# Reading an antibody interface with mL53, mutant by mutant

The target was mL53, a protein of the large mitochondrial ribosomal subunit, from Oomycota. The binding site lay along an acidic helix near the end of the sequence and the short tail that follows it.

Target sequence: MAARDVIRFLKKAEISFSSFDSRATGACEFYRQLNATKTKKVNPKCEVVYNVAVHGKSDPLIKLTFINDKQEKYHVPGRDVRDIFNDIEYHCSQIESDLEAQGKSMD

The binder was an antibody Fv, numbered sequentially along each chain.

Starting design: VH: EVQLVQSGAEVKKPGASVKVSCKASGYNITKRWTHWVRQAPGQGLEWIGGIDPKNGNTVYRRKFQGRVTMTADTSTSTVYMELSSLRSEDTAVYYCARQSSLGPLVVWGQGTLVTVSS VL: DVQVTQSPSSLSASVGDRVTITCRSSQSLYRSRNRYPLSWYLHKPGKAPQLLIYESSKRPSGVPDRFSGSGSGTDFTLTISSLQPEDFATYYCMQNQTSSLTFGQGTKVEIK

Folding the sequences together gives this model.
Amino acid sequence: MAARDVIRFLKKAEISFSSFDSRATGACEFYRQLNATKTKKVNPKCEVVYNVAVHGKSDPLIKLTFINDKQEKYHVPGRDVRDIFNDIEYHCSQIESDLEAQGKSMD
Amino acid sequence: EVQLVQSGAEVKKPGASVKVSCKASGYNITKRWTHWVRQAPGQGLEWIGGIDPKNGNTVYRRKFQGRVTMTADTSTSTVYMELSSLRSEDTAVYYCARQSSLGPLVVWGQGTLVTVSS
Amino acid sequence: DVQVTQSPSSLSASVGDRVTITCRSSQSLYRSRNRYPLSWYLHKPGKAPQLLIYESSKRPSGVPDRFSGSGSGTDFTLTISSLQPEDFATYYCMQNQTSSLTFGQGTKVEIK
């Protein structure tokens, strides 16, 4: 459910982690949920990309391009997927509220 | 575009009731609460109450409890506020407003002047 | 019920002045992850209120950047960095900690 709500606000999601990084469980699950067939059907135009990161060189990273063309980076070592979605959902709500203040709608 | 269009101005006598409509377009009213706010001449903004059109739940300011009823008709995308036992101090411009998921009132109707005079 | 009280009730200022309006809540306005359910509105006679600031400090697109908000807990501030002639209006804070909303009593800004 959270992934389906979030993908509506995205143009692109780039998830970078090493499969050997024990701190990447949340990033991996975030990618899996966004990349699921049911989720991609909600917004087929959203590009969802997994990037293989070099082990030991960088933290798990989620980079999002939103429908307002703003980009956000989330450094997520050791963060669980629910916490990651909560942060992203807040930004989605800001975008929606801003559109509504302009008299616009997501739908 | 999201719009809230309210019914026209009303002139009422003390003791009567008034029912103001607020028609939404460009948006599914069941997604958010709709609130009513008024401003009497020389006074500040005063929240009256709100309704969740999804289930019909309401919250009213205690001052208005017993005199105000809010309803929604999802088939016509319209929210109503009825205020009974009108007094001269109820003379005000009445606004409907849509509440955003983060809580601010982001879309406002144009206002409806209700005048209560004998 | 959560009460909010504004200060001052009115003020007079010149174009170009920095104006500060405060809003104090009877109880802490806080949600998880540093969310603050407080917003600011501008109201001119004959027009619907207009949202200026939400979540204490967020400014919607289309609102001039001279308007800024700050604060947390019980004390919140709206600042107009350089007052313009079109800023003559009454300003309101509003809390939405629960489904019951409360407006401050308003601050009337008059331009000399």
């Amino acid at each position: 459910m959270a992934a389906r709500d979030v993908i509506r606000f995205l143009k692109k999601a780039e998830i970078s982690f090493s499969s050997f990084d024990s701190r990447a469980t949340g990033a991996c699950e975030f990618y899996r949920q966004l990349n699921a067939t049911k989720t991609k059907k909600v917004n087929p135009k959203c590009e969802v990309v997994y990037n293989v990161a070099v082990h030991g060189k960088s933290d798990p990273l989620i980079k999002l391009t939103f429908i307002n063309d703003k980009q956000e980076k989330y450094h997520v070592p050791g963060r669980d997927v629910r916490d990651i979605f909560n942060d992203i959902e807040y930004h989605c709500s800001q975008i929606e509220s801003d559109l509504e203040a302009q008299g616009k709608s997501m739908d | 575009e999201v719009q809230l269009v309210q019914s026209g101005a009303e002139v009422k006598k003390p003791g009567a009731s008034v029912k103001v409509s607020c028609k939404a377009s460009g948006y599914n009213i069941t997604k958010r609460w709709t609130h009513w706010v008024r401003q009497a001449p020389g006074q500040g903004l005063e929240w009256i109450g709100g309704i969740d059109p999804k289930n019909g739940n309401t919250v009213y300011r205690r001052k208005f409890q017993g005199r105000v009823t809010m309803t929604a008709d999802t088939s016509t995308s319209t929210v109503y506020m009825e205020l009974s036992s009108l007094r001269s101090e109820d003379t005000a411009v009445y606004y409907c407003a849509r509440q955003s998921s983060l809580g601010p009132l982001v879309v406002w109707g144009q206002g409806t002047l209700v005048t209560v005079s004998s | 019920d959560v009460q909010v009280t504004q200060s001052p009730s009115s003020l007079s200022a010149s174009v170009g002045d920095r104006v500060t309006i405060t809003c104090r809540s009877s109880q802490s306005l806080y949600r998880s992850r540093n969310r603050y359910p407080l917003s600011w509105y501008l109201h001119k006679p004959g027009k619907a209120p207009q949202l200026l600031i939400y979540e204490s400090s967020k400014r919607p697109s289309g609102v001039p950047d001279r308007f800024s908000g700050s604060g947390s807990g019980t004390d919140f501030t709206l600042t107009i960095s350089s007052l313009q002639p079109e800023d003559f209006a009454t300003y309101y804070c509003m809390q939405n900690q629960t489904s019951s909303l409360t407006f401050g009593q308003g601050t009337k800004v008059e331009i000399k």

All structures and binding outcomes here were computed, and none was measured experimentally. Each mutant was made from the best design so far, called the template, and replaced it only if predicted binding improved.

## 1. Light-chain E55M

Light-chain E55, in CDR-L2, hydrogen-bonded to target Y90. Methionine reduced predicted binding. The mutant could not be placed reliably on the target, but a likely cost was losing the carboxylate that accepted a bond from the tyrosine hydroxyl.

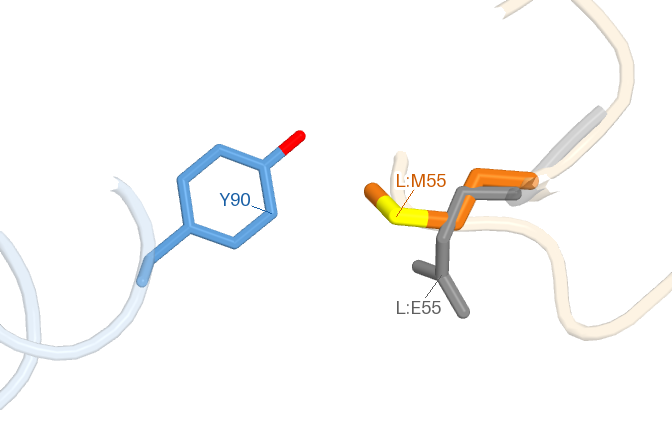
Light-chain E55M beside target Y90, with the old side chain gray, the new one orange and the target blue. Throughout, dashed lines are the polar contacts of just the one model drawn; the discussion ignores those that don't recur across predictions.

## 2. Heavy-chain R32Y

In CDR-H1, heavy-chain R32 formed a salt bridge with target E96. The tyrosine mutant was predicted to bind more weakly. Its contacts were uncertain, though a neutral ring would presumably be a poor substitute for a positive charge facing this acidic helix.

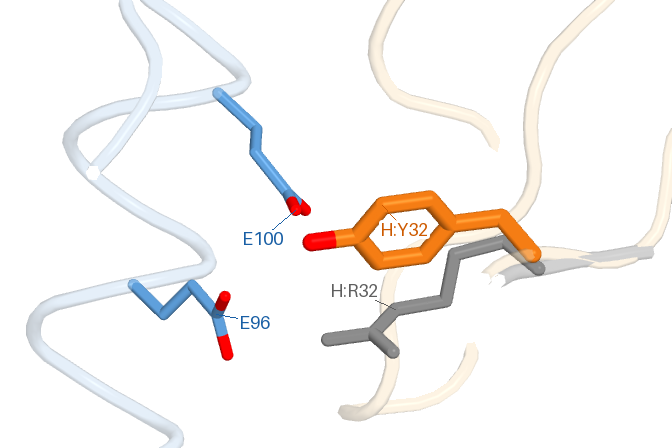
Heavy-chain R32Y, overlaid on the template's pose near target E96 and E100.

## 3. Light-chain R33I/R35F/S61H

Light-chain R33 bridged to target D83 and D87 and rested against N86, close to the positive R79. Light-chain R35 lay against target Y90, while light-chain S61 hydrogen-bonded to target D98 and touched Q102.

Together, the mutations were predicted to be harmful, and no dependable arrangement emerged. Lost salt bridges are a plausible cause, but the three effects cannot be separated.

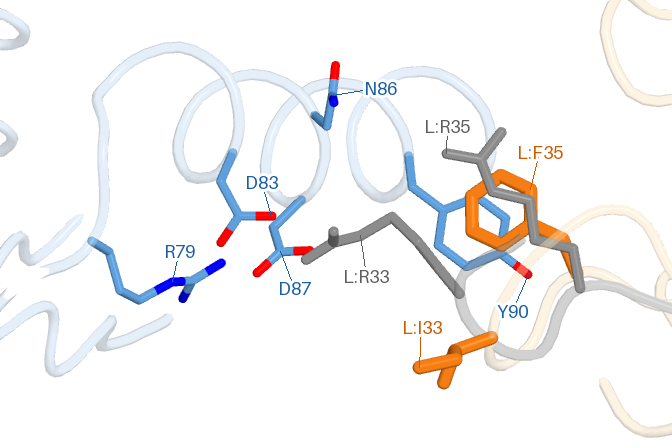
Light-chain R33I/R35F, overlaid on the template's pose near target R79, D83, N86, D87 and Y90.

## 4. Heavy-chain V106L

Heavy-chain V106, in CDR-H3, sat against target E100 and A101. Leucine was predicted to destabilize the complex. The resulting geometry was unclear, so the contacts offer no explanation.

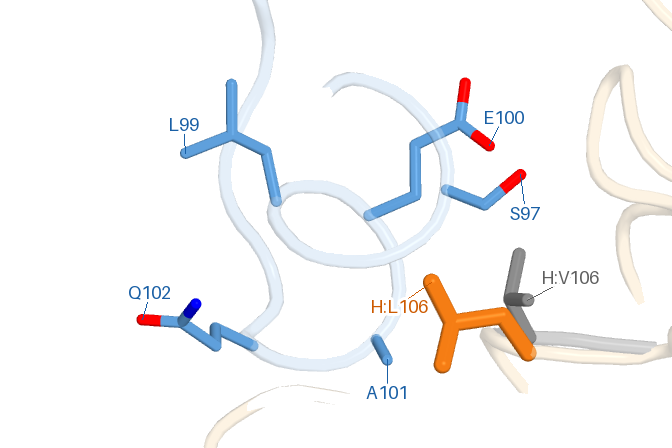
Heavy-chain V106L, overlaid on the template's pose near target S97, E100 and A101.

## 5. Heavy-chain K31R/V106L

Heavy-chain K31, in CDR-H1, paired with target D107 near the positive R8, while heavy-chain V106 touched target E100 and A101. Predicted binding improved, and this mutant became the template.

Heavy-chain R31 remained near target R8 but bridged to both E96 and D107, and heavy-chain L106 met target S97 and E100. Some contacts elsewhere loosened, including that of light-chain P60 with target A101. Since V106L alone had been unfavorable, arginine apparently made the difference, perhaps because its broad charged tip could reach two acids.

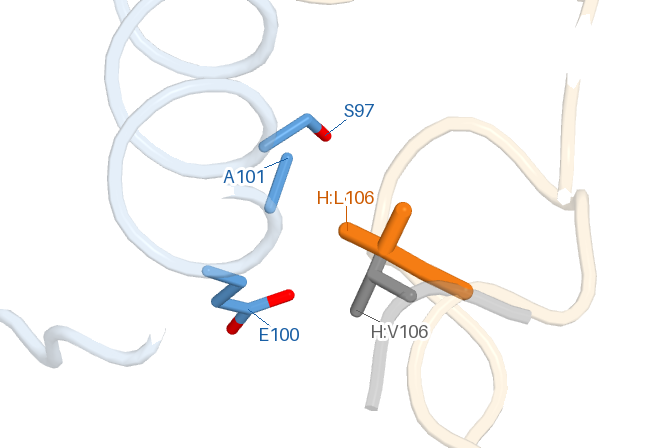
Heavy-chain V106L beside target S97, E100 and A101.

## 6. Heavy-chain Y27H/N28H/L106H

Heavy-chain Y27 grazed target S105 and D107, heavy-chain N28 made a backbone hydrogen bond to target D107, and heavy-chain L106 touched target S97 and E100. With three histidines, predicted binding fell sharply. Their placement was unresolved. A polar ring may have spoiled the leucine's packing, although either CDR-H1 mutation could also have contributed.

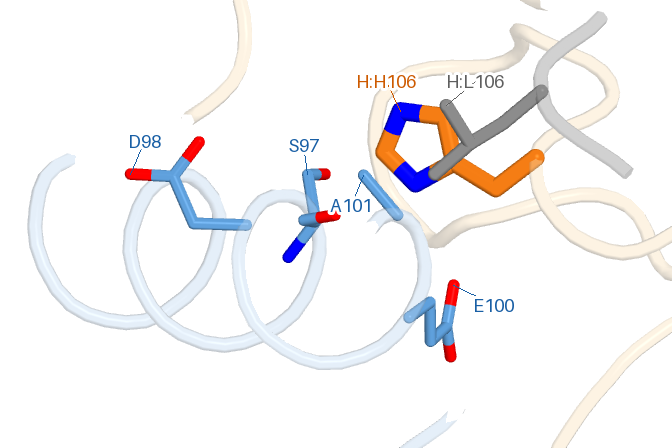
Heavy-chain L106H near target S97, D98, E100 and A101.

## 7. Heavy-chain R31K/V107Y

Heavy-chain R31 bridged to target E96 and D107, whereas heavy-chain V107, in CDR-H3, only brushed target E100. This pair was predicted to be very harmful and gave no trustworthy structure. Lysine may have surrendered a salt bridge, and the bulky tyrosine may have fitted poorly.

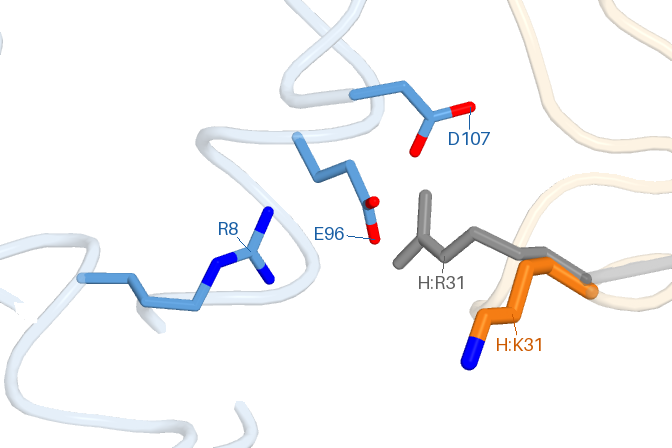
Heavy-chain R31K, overlaid on the template's pose near target R8, E96 and D107.

## 8. Heavy-chain S100Y with light-chain S61T

Heavy-chain S100, in CDR-H3, hydrogen-bonded to target S97, and light-chain S61 held target D98 through packing and a backbone hydrogen bond. The mutant was predicted to bind far more weakly. Its interface was undefined, but both replacements added bulk where a small serine sat close to the helix, suggesting crowding.

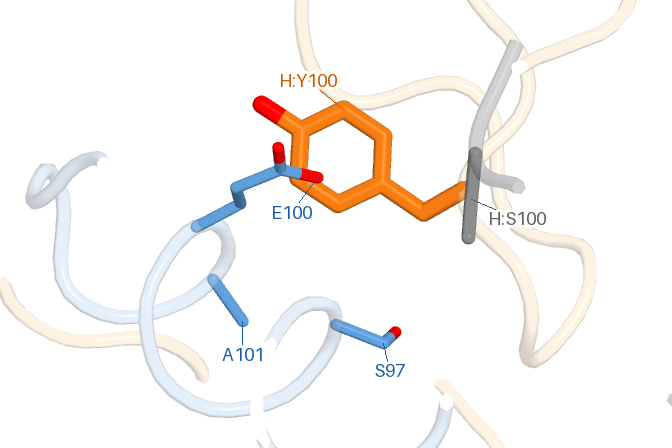
Heavy-chain S100Y near target S97, E100 and A101.

## 9. Heavy-chain P104G with light-chain P60L/S100P

Neither heavy-chain P104 in CDR-H3 nor light-chain S100 in CDR-L3 touched the target consistently, and light-chain P60 in CDR-L2 just skimmed target D98. Predicted binding was greatly reduced, leaving no reliable contacts to inspect. Proline restricts the backbone, so removing two and adding another may have reshaped the loops.

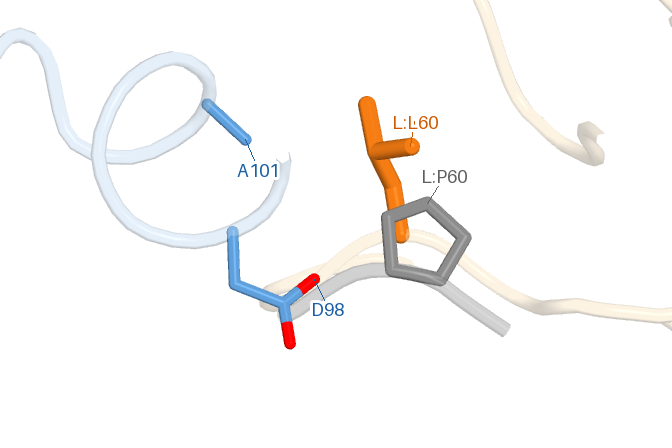
Light-chain P60L near target D98 and A101.

## 10. Heavy-chain Y27N with light-chain S61K

Heavy-chain Y27 lightly touched target S105 and D107, while light-chain S61 sat against target D98. The combination was predicted to destabilize the complex severely. With the binding position uncertain, the cause stayed open, but offering lysine to a nearby acid was evidently not enough.

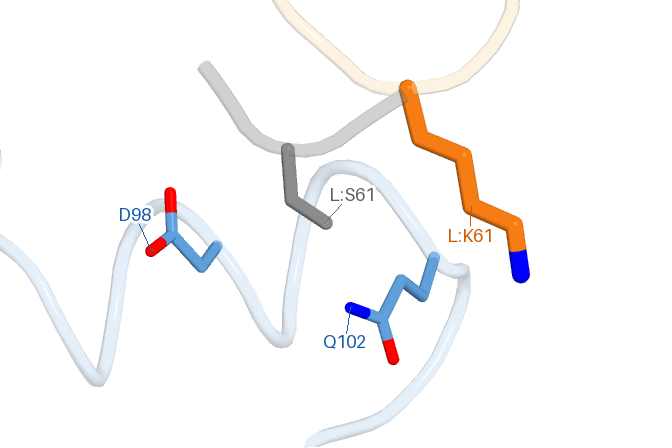
Light-chain S61K near target D98 and Q102.

## 11. Light-chain R33Y/K58M

In this template, light-chain R33 in CDR-L1 bridged to target D87, and light-chain K58 in CDR-L2 leaned on target Y90. Weaker binding was predicted for the mutant. The new contacts could not be assigned, though removing two positive charges probably lessened attraction to the acidic helix.

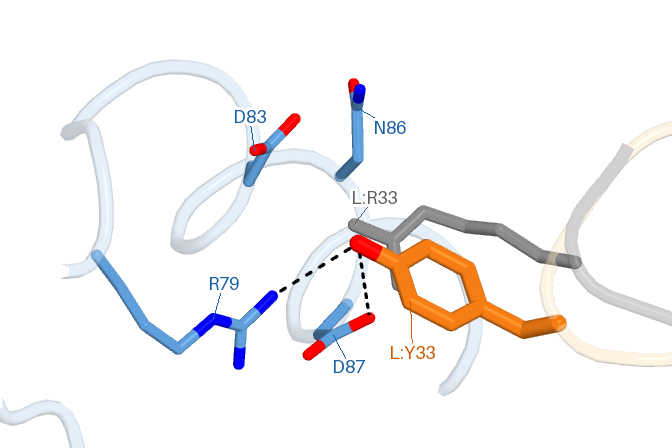
Light-chain R33Y near target R79, D83, N86 and D87.

## 12. Heavy-chain S100T

Heavy-chain S100 hydrogen-bonded to target S97, and threonine keeps a hydroxyl while adding a methyl group. Predicted binding dropped steeply. No clear pose was obtained, but so large an effect suggests there was little room for a branched side chain.

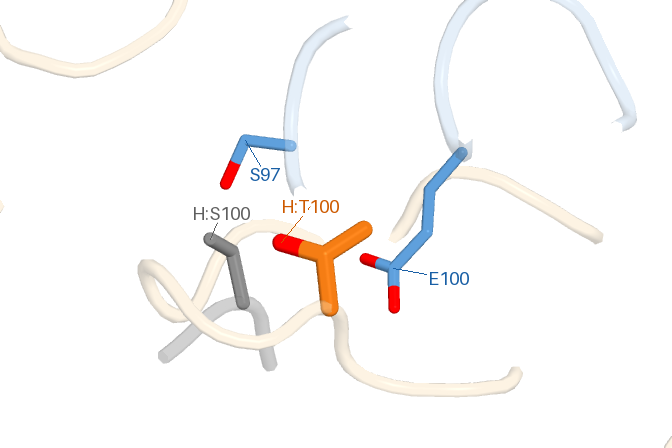
Heavy-chain S100T beside target S97 and E100.

## 13. Heavy-chain R31N

Heavy-chain R31 reached both E96 and D107 on the target. Asparagine was predicted to be harmful. Although its position was uncertain, it is short and neutral, so loss of the salt bridges is the likely reason.

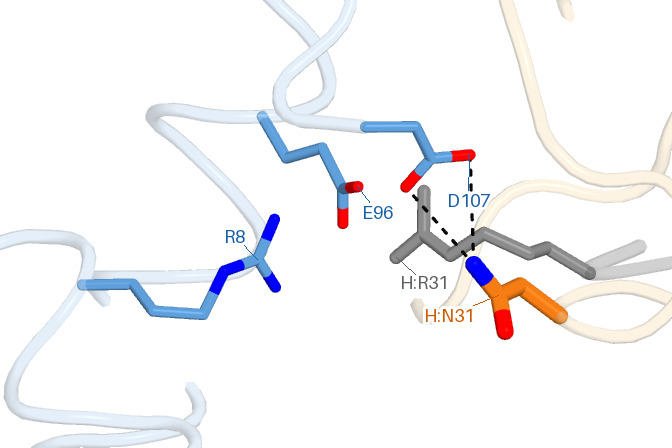
Heavy-chain R31N near target R8, E96 and D107.

## 14. Heavy-chain R31Y with light-chain R33S

These arginines held opposite ends of the site, heavy-chain R31 at target E96 and D107, and light-chain R33 at target D87. Replacing both greatly reduced predicted binding. The antibody had no well-defined placement, plausibly because it had lost charge pairing at both ends.

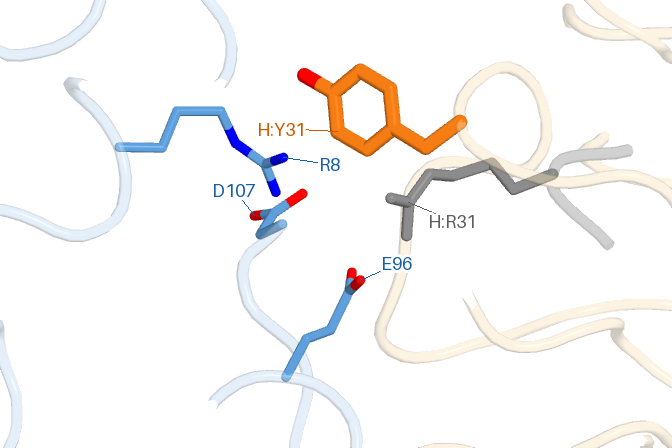
Heavy-chain R31Y near target R8, E96 and D107.

## 15. Heavy-chain G26L

Heavy-chain G26, in CDR-H1, made only glancing contact with target S105. The leucine mutant was predicted to bind much more tightly and became the template.

Heavy-chain L26 made a backbone hydrogen bond to target S105, while packing was lost between heavy-chain L106 and target E100, and between light-chain K58 and target Y90. Replacing flexible glycine may have steadied the loop, though these contacts hardly explain the size of the gain.

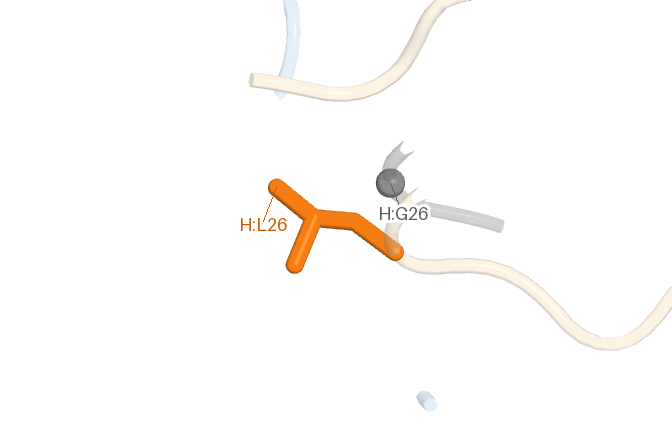
Heavy-chain G26L, with no target residue close enough to be drawn.

## 16. Heavy-chain L26G/Y27L with light-chain P60L

Heavy-chain L26 had its backbone bond to target S105, heavy-chain Y27 grazed target S105 and D107, and light-chain P60 brushed target D98. The set was predicted to stabilize the complex, and all three mutations were carried forward.

The restored glycine lost the backbone bond, and heavy-chain L27 made only faint contacts, but light-chain L60 settled against target A101. Heavy-chain R98 gained a salt bridge to target D107, and heavy-chain L106 regained target E100. Better hydrophobic packing and a rearranged CDR-H1 may both have helped. P60L had also appeared in the unfavorable mutant 9, and neither new leucine was tested alone.

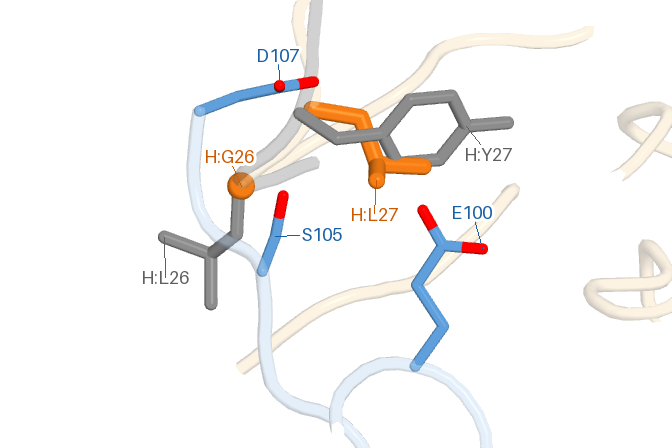
Heavy-chain L26G/Y27L near target E100, S105 and D107.

## 17. Heavy-chain R32F/S101D

Heavy-chain R32 now bridged to target E96 and E100, and heavy-chain S101, in CDR-H3, hydrogen-bonded to target S93 and E96. Far weaker binding was predicted for this pair.

The antibody shifted, with the phenylalanine scarcely reaching the two glutamates and the aspartate lying close to target E96. Lost salt bridges and added repulsion probably both contributed.

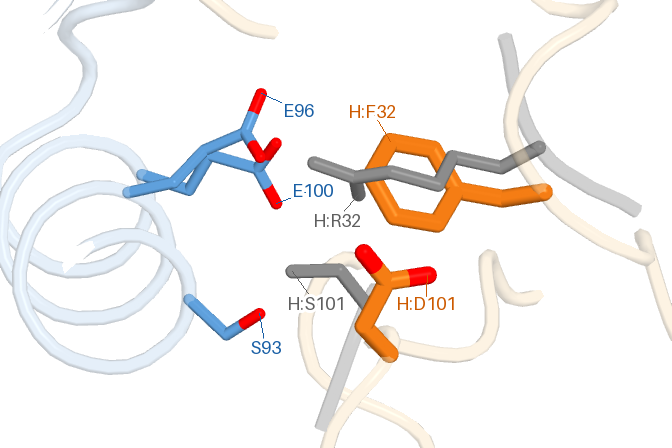
Heavy-chain R32F/S101D near target S93, E96 and E100.

## The best design

Mutant 16 was the best overall, with predicted binding greatly improved over the start. It carried heavy-chain Y27L/K31R/V106L and light-chain P60L, and its interface was modelled with confidence.

Final design: VH: EVQLVQSGAEVKKPGASVKVSCKASGLNITRRWTHWVRQAPGQGLEWIGGIDPKNGNTVYRRKFQGRVTMTADTSTSTVYMELSSLRSEDTAVYYCARQSSLGPLLVWGQGTLVTVSS VL: DVQVTQSPSSLSASVGDRVTITCRSSQSLYRSRNRYPLSWYLHKPGKAPQLLIYESSKRLSGVPDRFSGSGSGTDFTLTISSLQPEDFATYYCMQNQTSSLTFGQGTKVEIK

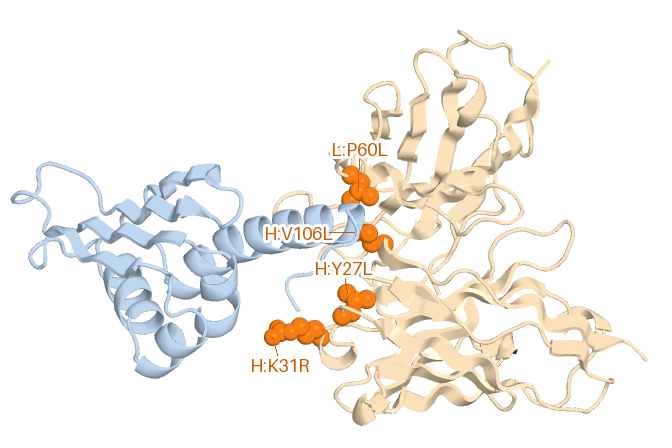
The final complex, with the target pale blue, the binder pale orange and side chains that differ from the start as orange spheres.

## What this target wants from a binder

The predictions favored arginines facing the target's acids. Heavy-chain R31, R32 and R98 together covered target E96, E100 and D107, while light-chain R33 paired with target D83 and D87.

Between those anchors, they favored small hydroxyl side chains at heavy-chain 100 and 101, bonding to target S93, S97 and E96. Leucines at heavy-chain 102 and 106 and light-chain 60 supplied packing from target Y90 to A101. Light-chain R35, E55 and K58 surrounded target Y90, with the glutamate preferred over methionine. Heavy-chain V2 and N28 held the target's tail through backbone hydrogen bonds.

The predictions argued against neutralizing the arginines or enlarging heavy-chain S100 and, less directly, against placing an acid beside target E96. Changes at heavy-chain 26, 27 and 106 and light-chain 60 are best judged together with the mutations that accompany them.